A minibinder against a gammaproteobacterial peptidylprolyl isomerase

This site asks a binder to cover aromatic and aliphatic side chains while accommodating the acids and lysines scattered among them. Burying a greasy surface is generally favorable, but burying a polar group without a partner costs energy. The target is a peptidylprolyl isomerase from Gammaproteobacteria, and the binder has 63 residues. All structures and outcomes here are computed predictions, with nothing measured in an assay.

Target sequence: MTEIINKNKCVEFTYSIFSEEQMIEEILQPIKYVHQNQNSKGLWPRLEQSLEGKKKGDSVSVVLEPENAFGTRNEELVFKERIEMVPKDYQTLGKFVELKDDKGQMKPFFVSKIDKKFIYLDGNHPLAGKKITFKIKILDVREATKEELEEKVVDLN

Starting binder: RLARDRPLTNREFFRAMTLAWMFLFPGRDPDEPVPIEVPTEDGLVRVEVIFFDPEDRMFYFVQ

Predicted structure:
């Protein structure tokens, strides 16, 4: 009837993220992972630890220091570009943009600051350096299928 | 390559980055694209992510 979360269970859940007691994100569409899968296709270790032994219908609240979440800030990922050299679409504070690097690959950045001469493009996750709270609602727990256990990539549905 | 009907909104972009971070772990092949399905107001949107350096948690979206 009710299975608990342990190795090789497929877990279906929703979550919300809080920083400084404010909800930053809420996912209402269910997503899935395989718990403690040897192919490293799961959630952050601290999240998986908090879900161990839980079951369908449980809610879990996890406080994570930056080291266990989006990391500390890396200031080397903040780039300064001359305003006149960037497209107008980049010139909106708080907008995510994609930039082509030296290899032609498109990388996401957050426009964190604009002054008279420069636009600042931040490659850190917006929550880097922040303590966060994940609130997770567990919707289903079952044995993972053979196909799910053999996946090399994360499949959210 | 990403095949999107429209550009992601800022909220959807944040969500995509968040999901990529939550499911990014050591031991992944940095050159192998990872499909991530991002919930949007128009349903699930498939994006592919390539990890540049998992230890620095650096990645990019496949165009």
């Amino acid at each position: 009837m009710t299975e608990i979360i342990n190795k090789n269970k497929c877990v279906e859940f929703t979550y919300s993220i809080f920083s400084e007691e404010q909800m930053i994100e809420e996912i209402l569409q269910p997503i899935k992972y395989v718990h403690q899968n040897q192919n490293s296709k799961g959630l952050w270790p601290r999240l998986e630890q908090s879900l161990e032994g839980k079951k369908k219908g449980d809610s879990v609240s996890v406080v994570l220091e930056p080291e266990n979440a989006f990391g500390t800030r890396n200031e080397e990922l903040v780039f300064k570009e001359r305003i006149e050299m960037v497209p107008k679409d980049y010139q909106t504070l708080g907008k995510f943009v994609e930039l082509k690097d030296d290899k032609g690959q498109m990388k996401p950045f957050f426009v964190s600051k604009i002054d008279k001469k420069f636009i600042y493009l931040d490659g850190n996750h917006p929550l880097a350096g922040k303590k966060i709270t994940f609130k997770i609602k567990i919707l289903d727990v079952r044995e993972a299928t053979k196909e799910e256990l053999e996946e090399k990539v994360v499949d959210l549905n | 390559r990403l095949a999107r009907d429209r550009p992601l909104t800022n909220r959807e972009f944040f969500r995509a980055m968040t999901l990529a971070w939550m499911f990014l772990f050591p031991g992944r092949d940095p050159d192998e694209p990872v499909p991530i399905e991002v919930p949007t107001e128009d349903g699930l949107v498939r994006v592919e992510v390539i990890f540049f350096d998992p230890e620095d948690r650096m990645f990019y979206f496949v165009q």

The binder lays a helix across target F96, H125, F70 and W44, while its later loops reach target L77 and K107. In each round, a script makes a few replacements in the template, meaning the best design so far, and the variant is compared with that template.

Round 1 makes F13H and F14N. Introduced into this binder, the pair is a predicted setback for binding. In the helix, binder F13 rests against target F96, E98 and P108, while binder F14 reaches target I24, E25, F96, H125, P126 and L127. Both new side chains keep only F96. Smaller, polar groups probably cover this largely hydrophobic patch poorly, and the template stays.

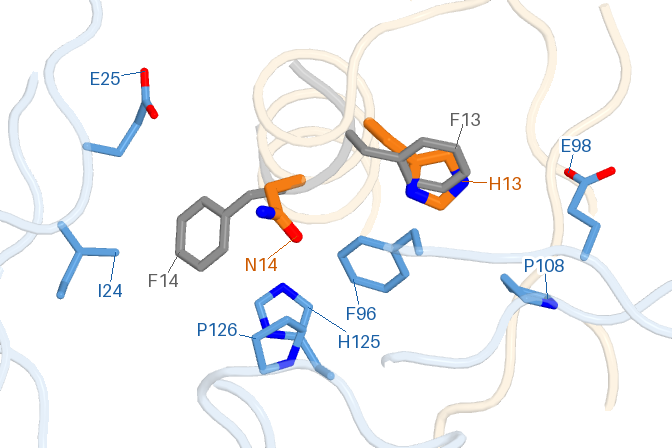
F14N and F13H near target F96, P108, H125 and P126, with old side chains gray, new ones orange and target residues blue. Here and below, any dashes link polar atoms that lie close in one sampled model; the text goes by what most predictions agree on, which may be fewer bonds.

Round 2 tries M22L and F23L. According to the prediction, this variant binds about as well as the template, which is retained. At the helix's far end, binder L22 preserves methionine's contacts with target Y15, W44 and F134 and adds L43, but loses the backbone hydrogen bond to W44. Binder L23 only grazes target G42 and L43, whereas phenylalanine also covers I31, Y33 and V154. Either both changes are tolerated or their effects offset.

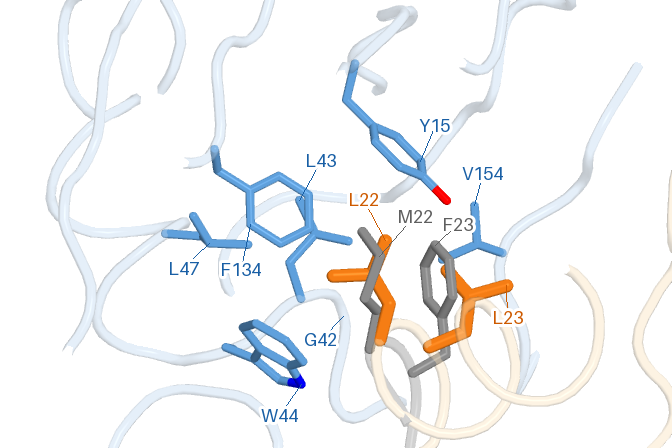
M22L and F23L beside target Y15, L43, W44 and F134.

Round 3 brings N10L and F59M. For binding to the target, the combination is predicted to be detrimental, and it is dropped. Binder N10, early in the helix, hydrogen-bonds to the backbone of target G94 and F96. Leucine still touches F96, but its side chain cannot form those bonds. Loop position 59 merely brushes the target with either residue, so the lost amide is the likelier cause.

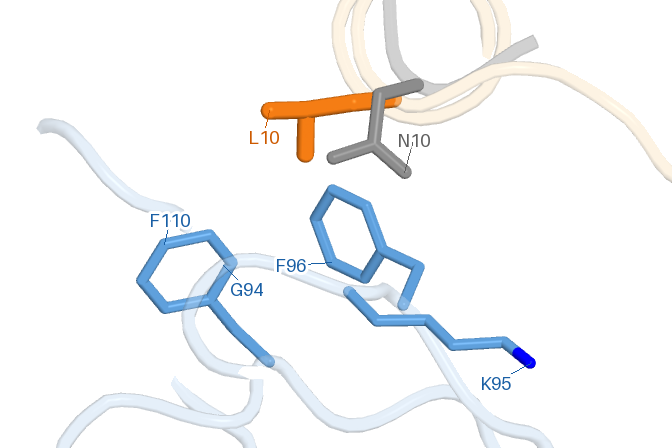
N10L near target G94, K95 and F96.

Round 4 combines L24F, V49A and F52D. Together they are a predicted improvement for binding, and all three enter the template. Binder loop residue F52 only skims target K107, whereas aspartate forms a salt bridge with it, albeit near the like-charged target D101. Binder position 24 gains a backbone hydrogen bond to target W44, and strand position 49 has no steady contact either way. Charge pairing is a plausible explanation, but no replacement is tested alone.

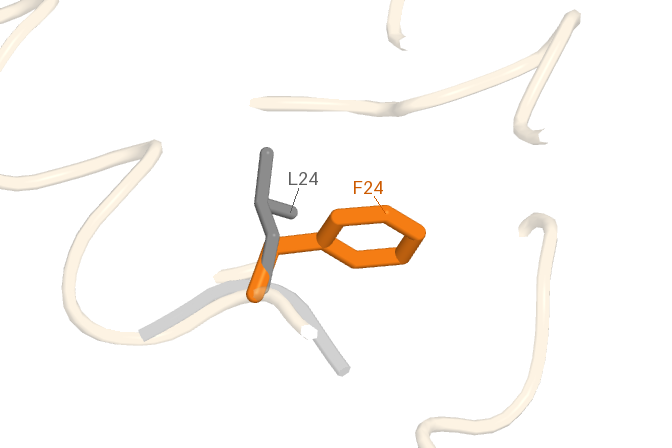
L24F, with no target residue near enough to be drawn.

Round 5 introduces R15E and R28L. The variant is predicted to bind worse than the template and is set aside. Binder R15, on the helix, forms a salt bridge with target E25. Glutamate keeps the neighboring contact with target I27 but puts acid beside acid. In the following loop, leucine loses binder R28's hydrogen bond to the backbone of target S40. Either change could contribute.

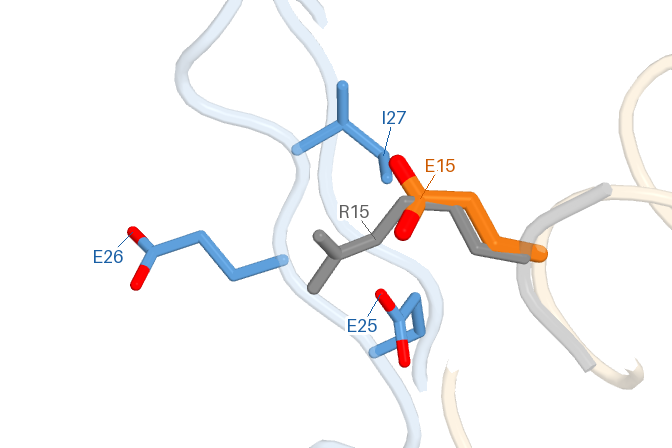
R15E beside target E25, E26 and I27.

Round 6 makes F23L, L44A and M58I. For binding, the set is predicted to be detrimental, so the template stands. Binder L23 trades target Y33, G42 and L43 for V154. On a binder strand, A44 loses leucine's contacts with target Q29 and L156, and in a loop, I58 keeps target L77 but loses K107. Since F23L also appears in the neutral round 2, suspicion leans toward the other two.

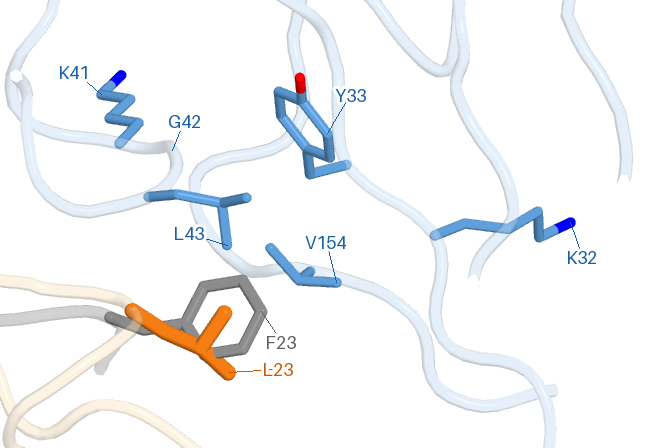
F23L near target Y33, G42, L43 and V154.

Round 7 tries V34I and I50V. Introduced into this binder, they are a predicted improvement, and both are carried forward. Neither binder strand position 34 nor loop position 50 makes steady contact with the target, before or after. One gains a carbon and the other loses one, which might adjust the binder's own packing, but the contacts do not explain the result.

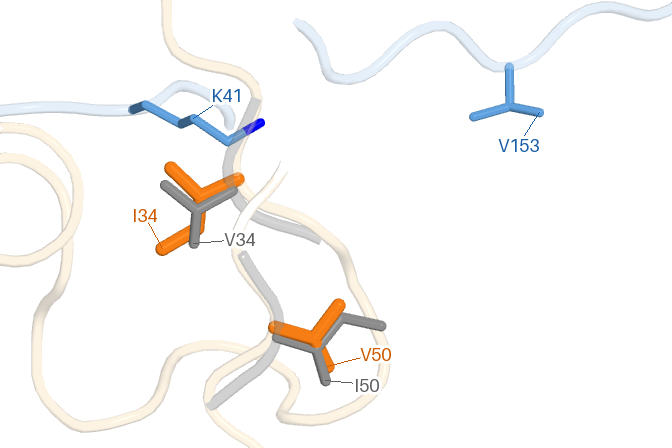
V34I and I50V, with target K41 and V153.

Round 8 brings W21F, E37D and D42E. According to the prediction, this variant binds better, and it becomes the template. Binder F21, in the helix, retains tryptophan's contacts with target F70 and H125 and its backbone hydrogen bond to target W44, so the smaller ring seems sufficient. Binder D37 just brushes target I31, and binder E42 has no steady contact. Nearby, binder M17 regains target H125 while losing P108, and binder M22 regains its backbone bond to W44. The credit cannot be divided.

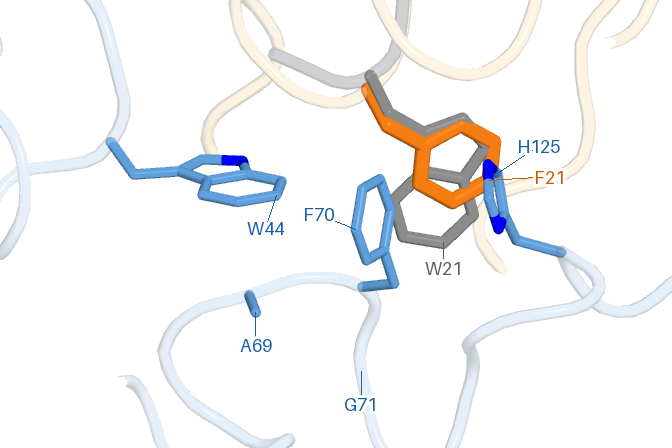
W21F beside target W44, F70 and H125.

Round 9 combines T40V, D56Q and F59M, all in loops. For binding to the target, they are predicted to be detrimental and are discarded. Binder D56 hydrogen-bonds to target N74 and lies against L77, while the longer, neutral glutamine only grazes them. Binder F59 now rests on target P108, a contact that methionine loosens. Binder position 40 hardly touches target Q29 either way, which points toward the other two changes.

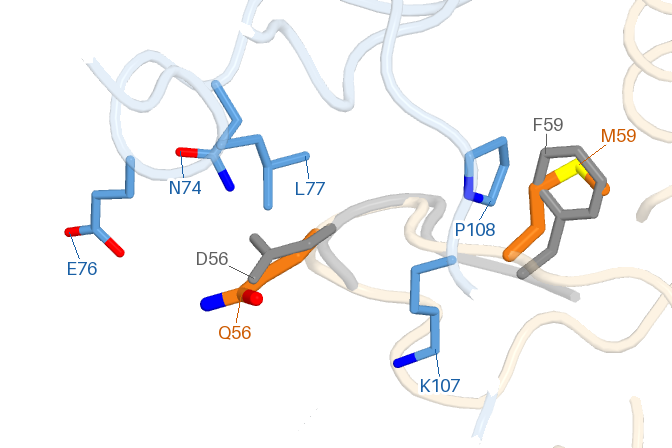
D56Q and F59M near target N74, L77, K107 and P108.

Round 10 introduces R15H, M22F and Y60N. They are a large predicted setback, and the template is unchanged. Binder H15 offers target E25 a hydrogen bond in place of a salt bridge. Binder F22 stays against target Y15, W44 and F134 and adds I31, but loses L43 and the backbone bond to W44. A rigid ring may fit here less easily than methionine or leucine. In the loop, binder N60 still touches target Q105 and K107, with a much smaller side chain.

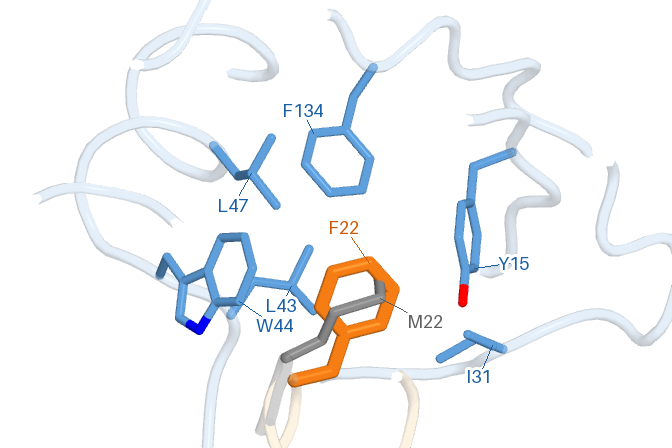
M22F among target Y15, I31, L43, W44 and F134.

Round 11 makes F13N, F14Y and F21K. The variant is predicted to bind far worse than the template and is rejected. Binder N13 keeps only target F96, and binder Y14 only target P126. Binder K21 holds on to target F70 and the backbone bond to W44 but loses H125. All three add polarity to the helix's hydrophobic face, and the combined loss of packing probably explains the drop.

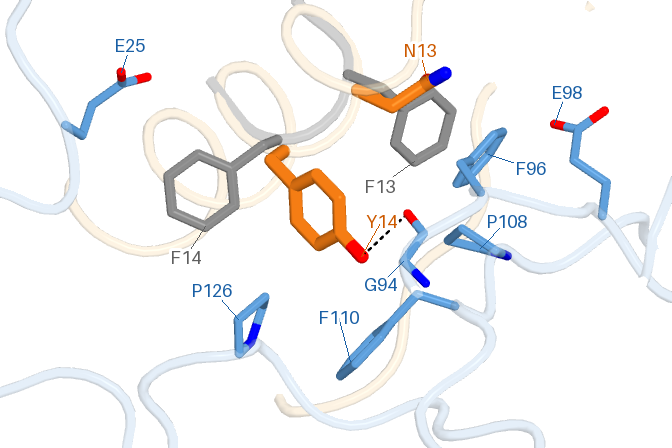
F14Y and F13N near target E25, F96, P108 and P126.

Round 12 tries F14Y and R15Y. For binding, the pair is predicted to be detrimental and is not kept. Tyrosine at binder position 14 touches target E25, F96 and P126 but loses I24, H125 and L127, suggesting that even an added hydroxyl fits poorly. Tyrosine at binder position 15 keeps target I27 but cannot replace the salt bridge to target E25.

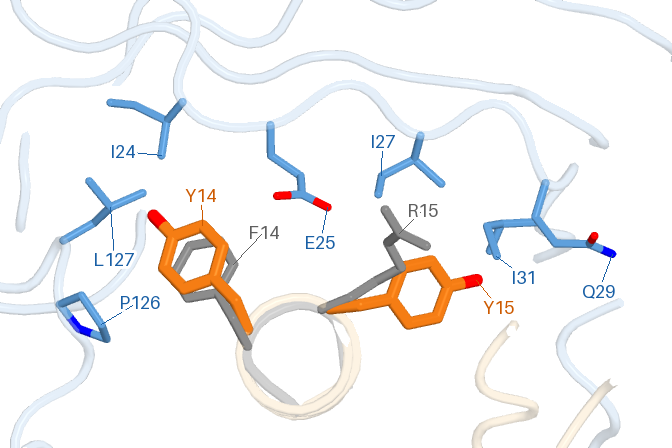
F14Y and R15Y near target I24, E25, I27, P126 and L127.

Round 13 brings M17F, F23L and F25R. Introduced into this binder, they are a predicted setback, so the template remains. In the helix, binder F17 keeps target F96 and H125 and swaps P126 for P108. Binder L23 retains target K41 but loses Y33, G42 and L43, while binder loop position 25 stays marginal. Given round 2, the thinner packing at position 23 is an uncertain explanation.

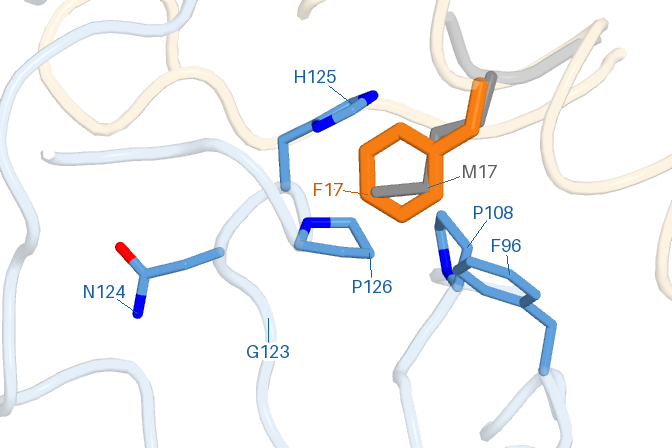
M17F beside target F96, P108, H125 and P126.

Round 14 combines E32Q, D56A and Y60N. According to the prediction, the variant binds far worse, and it is dropped. Binder position 32 loses only a glancing contact with target K152, but binder A56 gives up both the hydrogen bond to target N74 and the contact with L77. Binder N60 hydrogen-bonds to target K107, in place of tyrosine's packing against Q105 and K107. The new bond apparently cannot repay these losses.

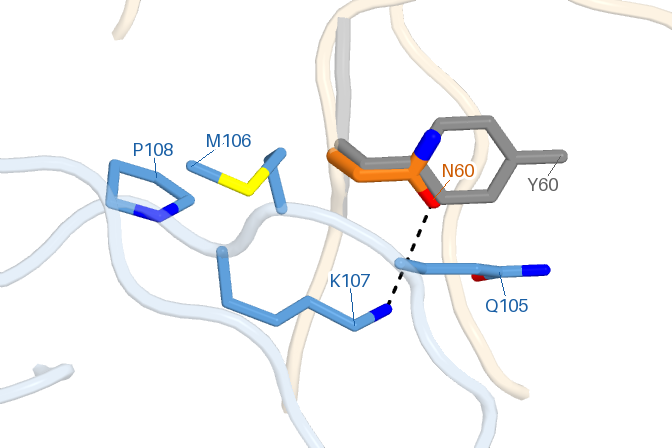
Y60N near target Q105, M106 and K107.

Round 15 introduces L19P, F25Q and Y60F. For binding to the target, they are predicted to be strongly detrimental, and none is kept. Binder L19 lies against target Y15, which proline scarcely reaches. Proline also lacks the backbone NH that a helix needs, and distortion might explain why binder F14 loses target F96 and P126. Binder Q25 gains a hydrogen bond to the backbone of target G42, and binder F60 keeps tyrosine's partners.

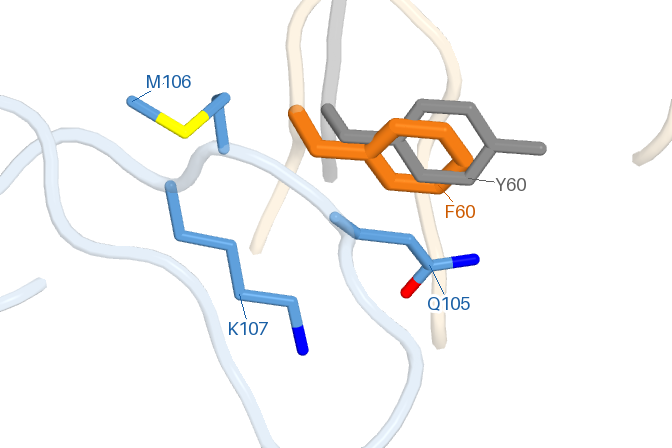
Y60F beside target Q105, M106 and K107.

Round 16 makes M58D and Y60F. The pair is a large predicted setback, and the template holds. Binder M58 spans target L77, K107 and G123. Aspartate forms a salt bridge with K107 but loses G123 and places a charge against the greasy L77. Binder D56 also loses its bond to target N74. Binder F60 again keeps target Q105 and K107, so the contacts reveal no role for the missing hydroxyl, though one remains possible.

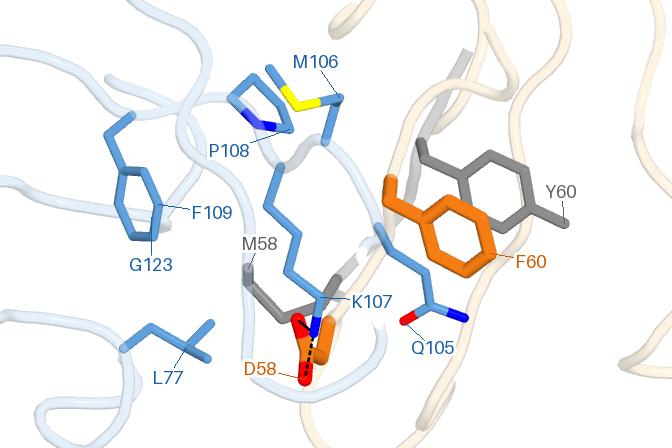
M58D and Y60F near target L77, Q105, K107 and G123.

Round 17 tries R15E and F25S. This variant is predicted to bind worse than the template and is set aside. Binder position 25 touches the target only lightly with either residue, while binder E15 again faces target E25 with a like charge. The same outcome as in round 5, with a different companion, strengthens the inference that the salt bridge matters.

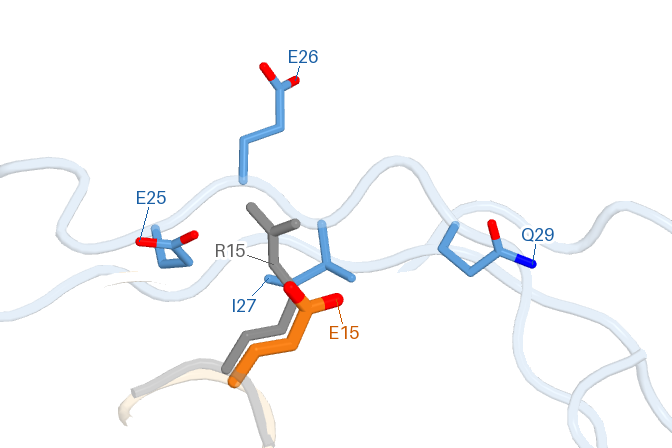
R15E near target E25, I27 and Q29.

Round 18 brings F21H, R28Y and M58G. For binding, the set is predicted to be strongly detrimental and is discarded. Binder H21 keeps phenylalanine's partners, including target F70 and H125, but offers a more polar ring. Binder position 28 loses only slight contacts with target S40 and K41. Glycine at binder position 58 abandons target L77, K107 and G123 and makes the loop more flexible, the most visible candidate for the loss.

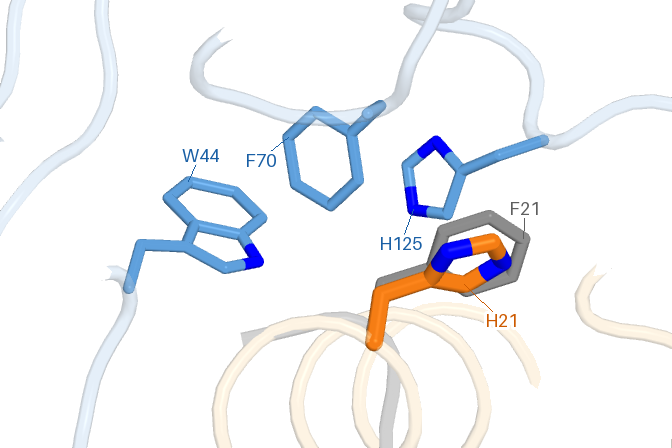
F21H beside target W44, F70 and H125.

The best design overall comes from round 8 and carries L24F, V34I, E37D, D42E, V49A, I50V, F52D and W21F. It is predicted to bind far better than the starting binder, with a confidently modelled interface.

Final binder: RLARDRPLTNREFFRAMTLAFMFFFPGRDPDEPIPIDVPTEEGLVRVEAVFDDPEDRMFYFVQ

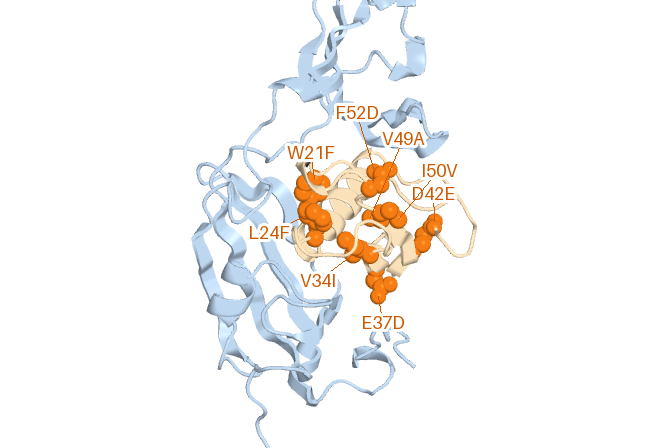
The final complex, with the target pale blue, the binder pale orange and side chains that differ from the start as orange spheres.

Because the replacements come in groups, preferences at single positions are inferences. The predictions favor a hydrophobic helix face, with binder F13 and F14 over the patch around target F96, M17 beside them, and a nonpolar ring at binder position 21 against target F70 and H125. Binder position 22 suits methionine, or perhaps leucine, against target Y15, W44 and F134. Phenylalanine covers more of the target than leucine at binder position 23, though its advantage is less certain.

Around that face, the predictions favor matched polar partners: binder N10 for the backbone of target G94 and F96, binder R15 for target E25, binder D56 for target N74, and probably binder D52 for target K107. In the same loop as D56, they favor methionine at 58 against target L77, phenylalanine at 59 against target P108, and tyrosine at 60 along target Q105 and K107, since every variant lacking that tyrosine fares far worse. They disfavor polar replacements at binder positions 13, 14 and 21, an acid facing target E25, proline within the helix, and giving up established packing for a new hydrogen bond or salt bridge.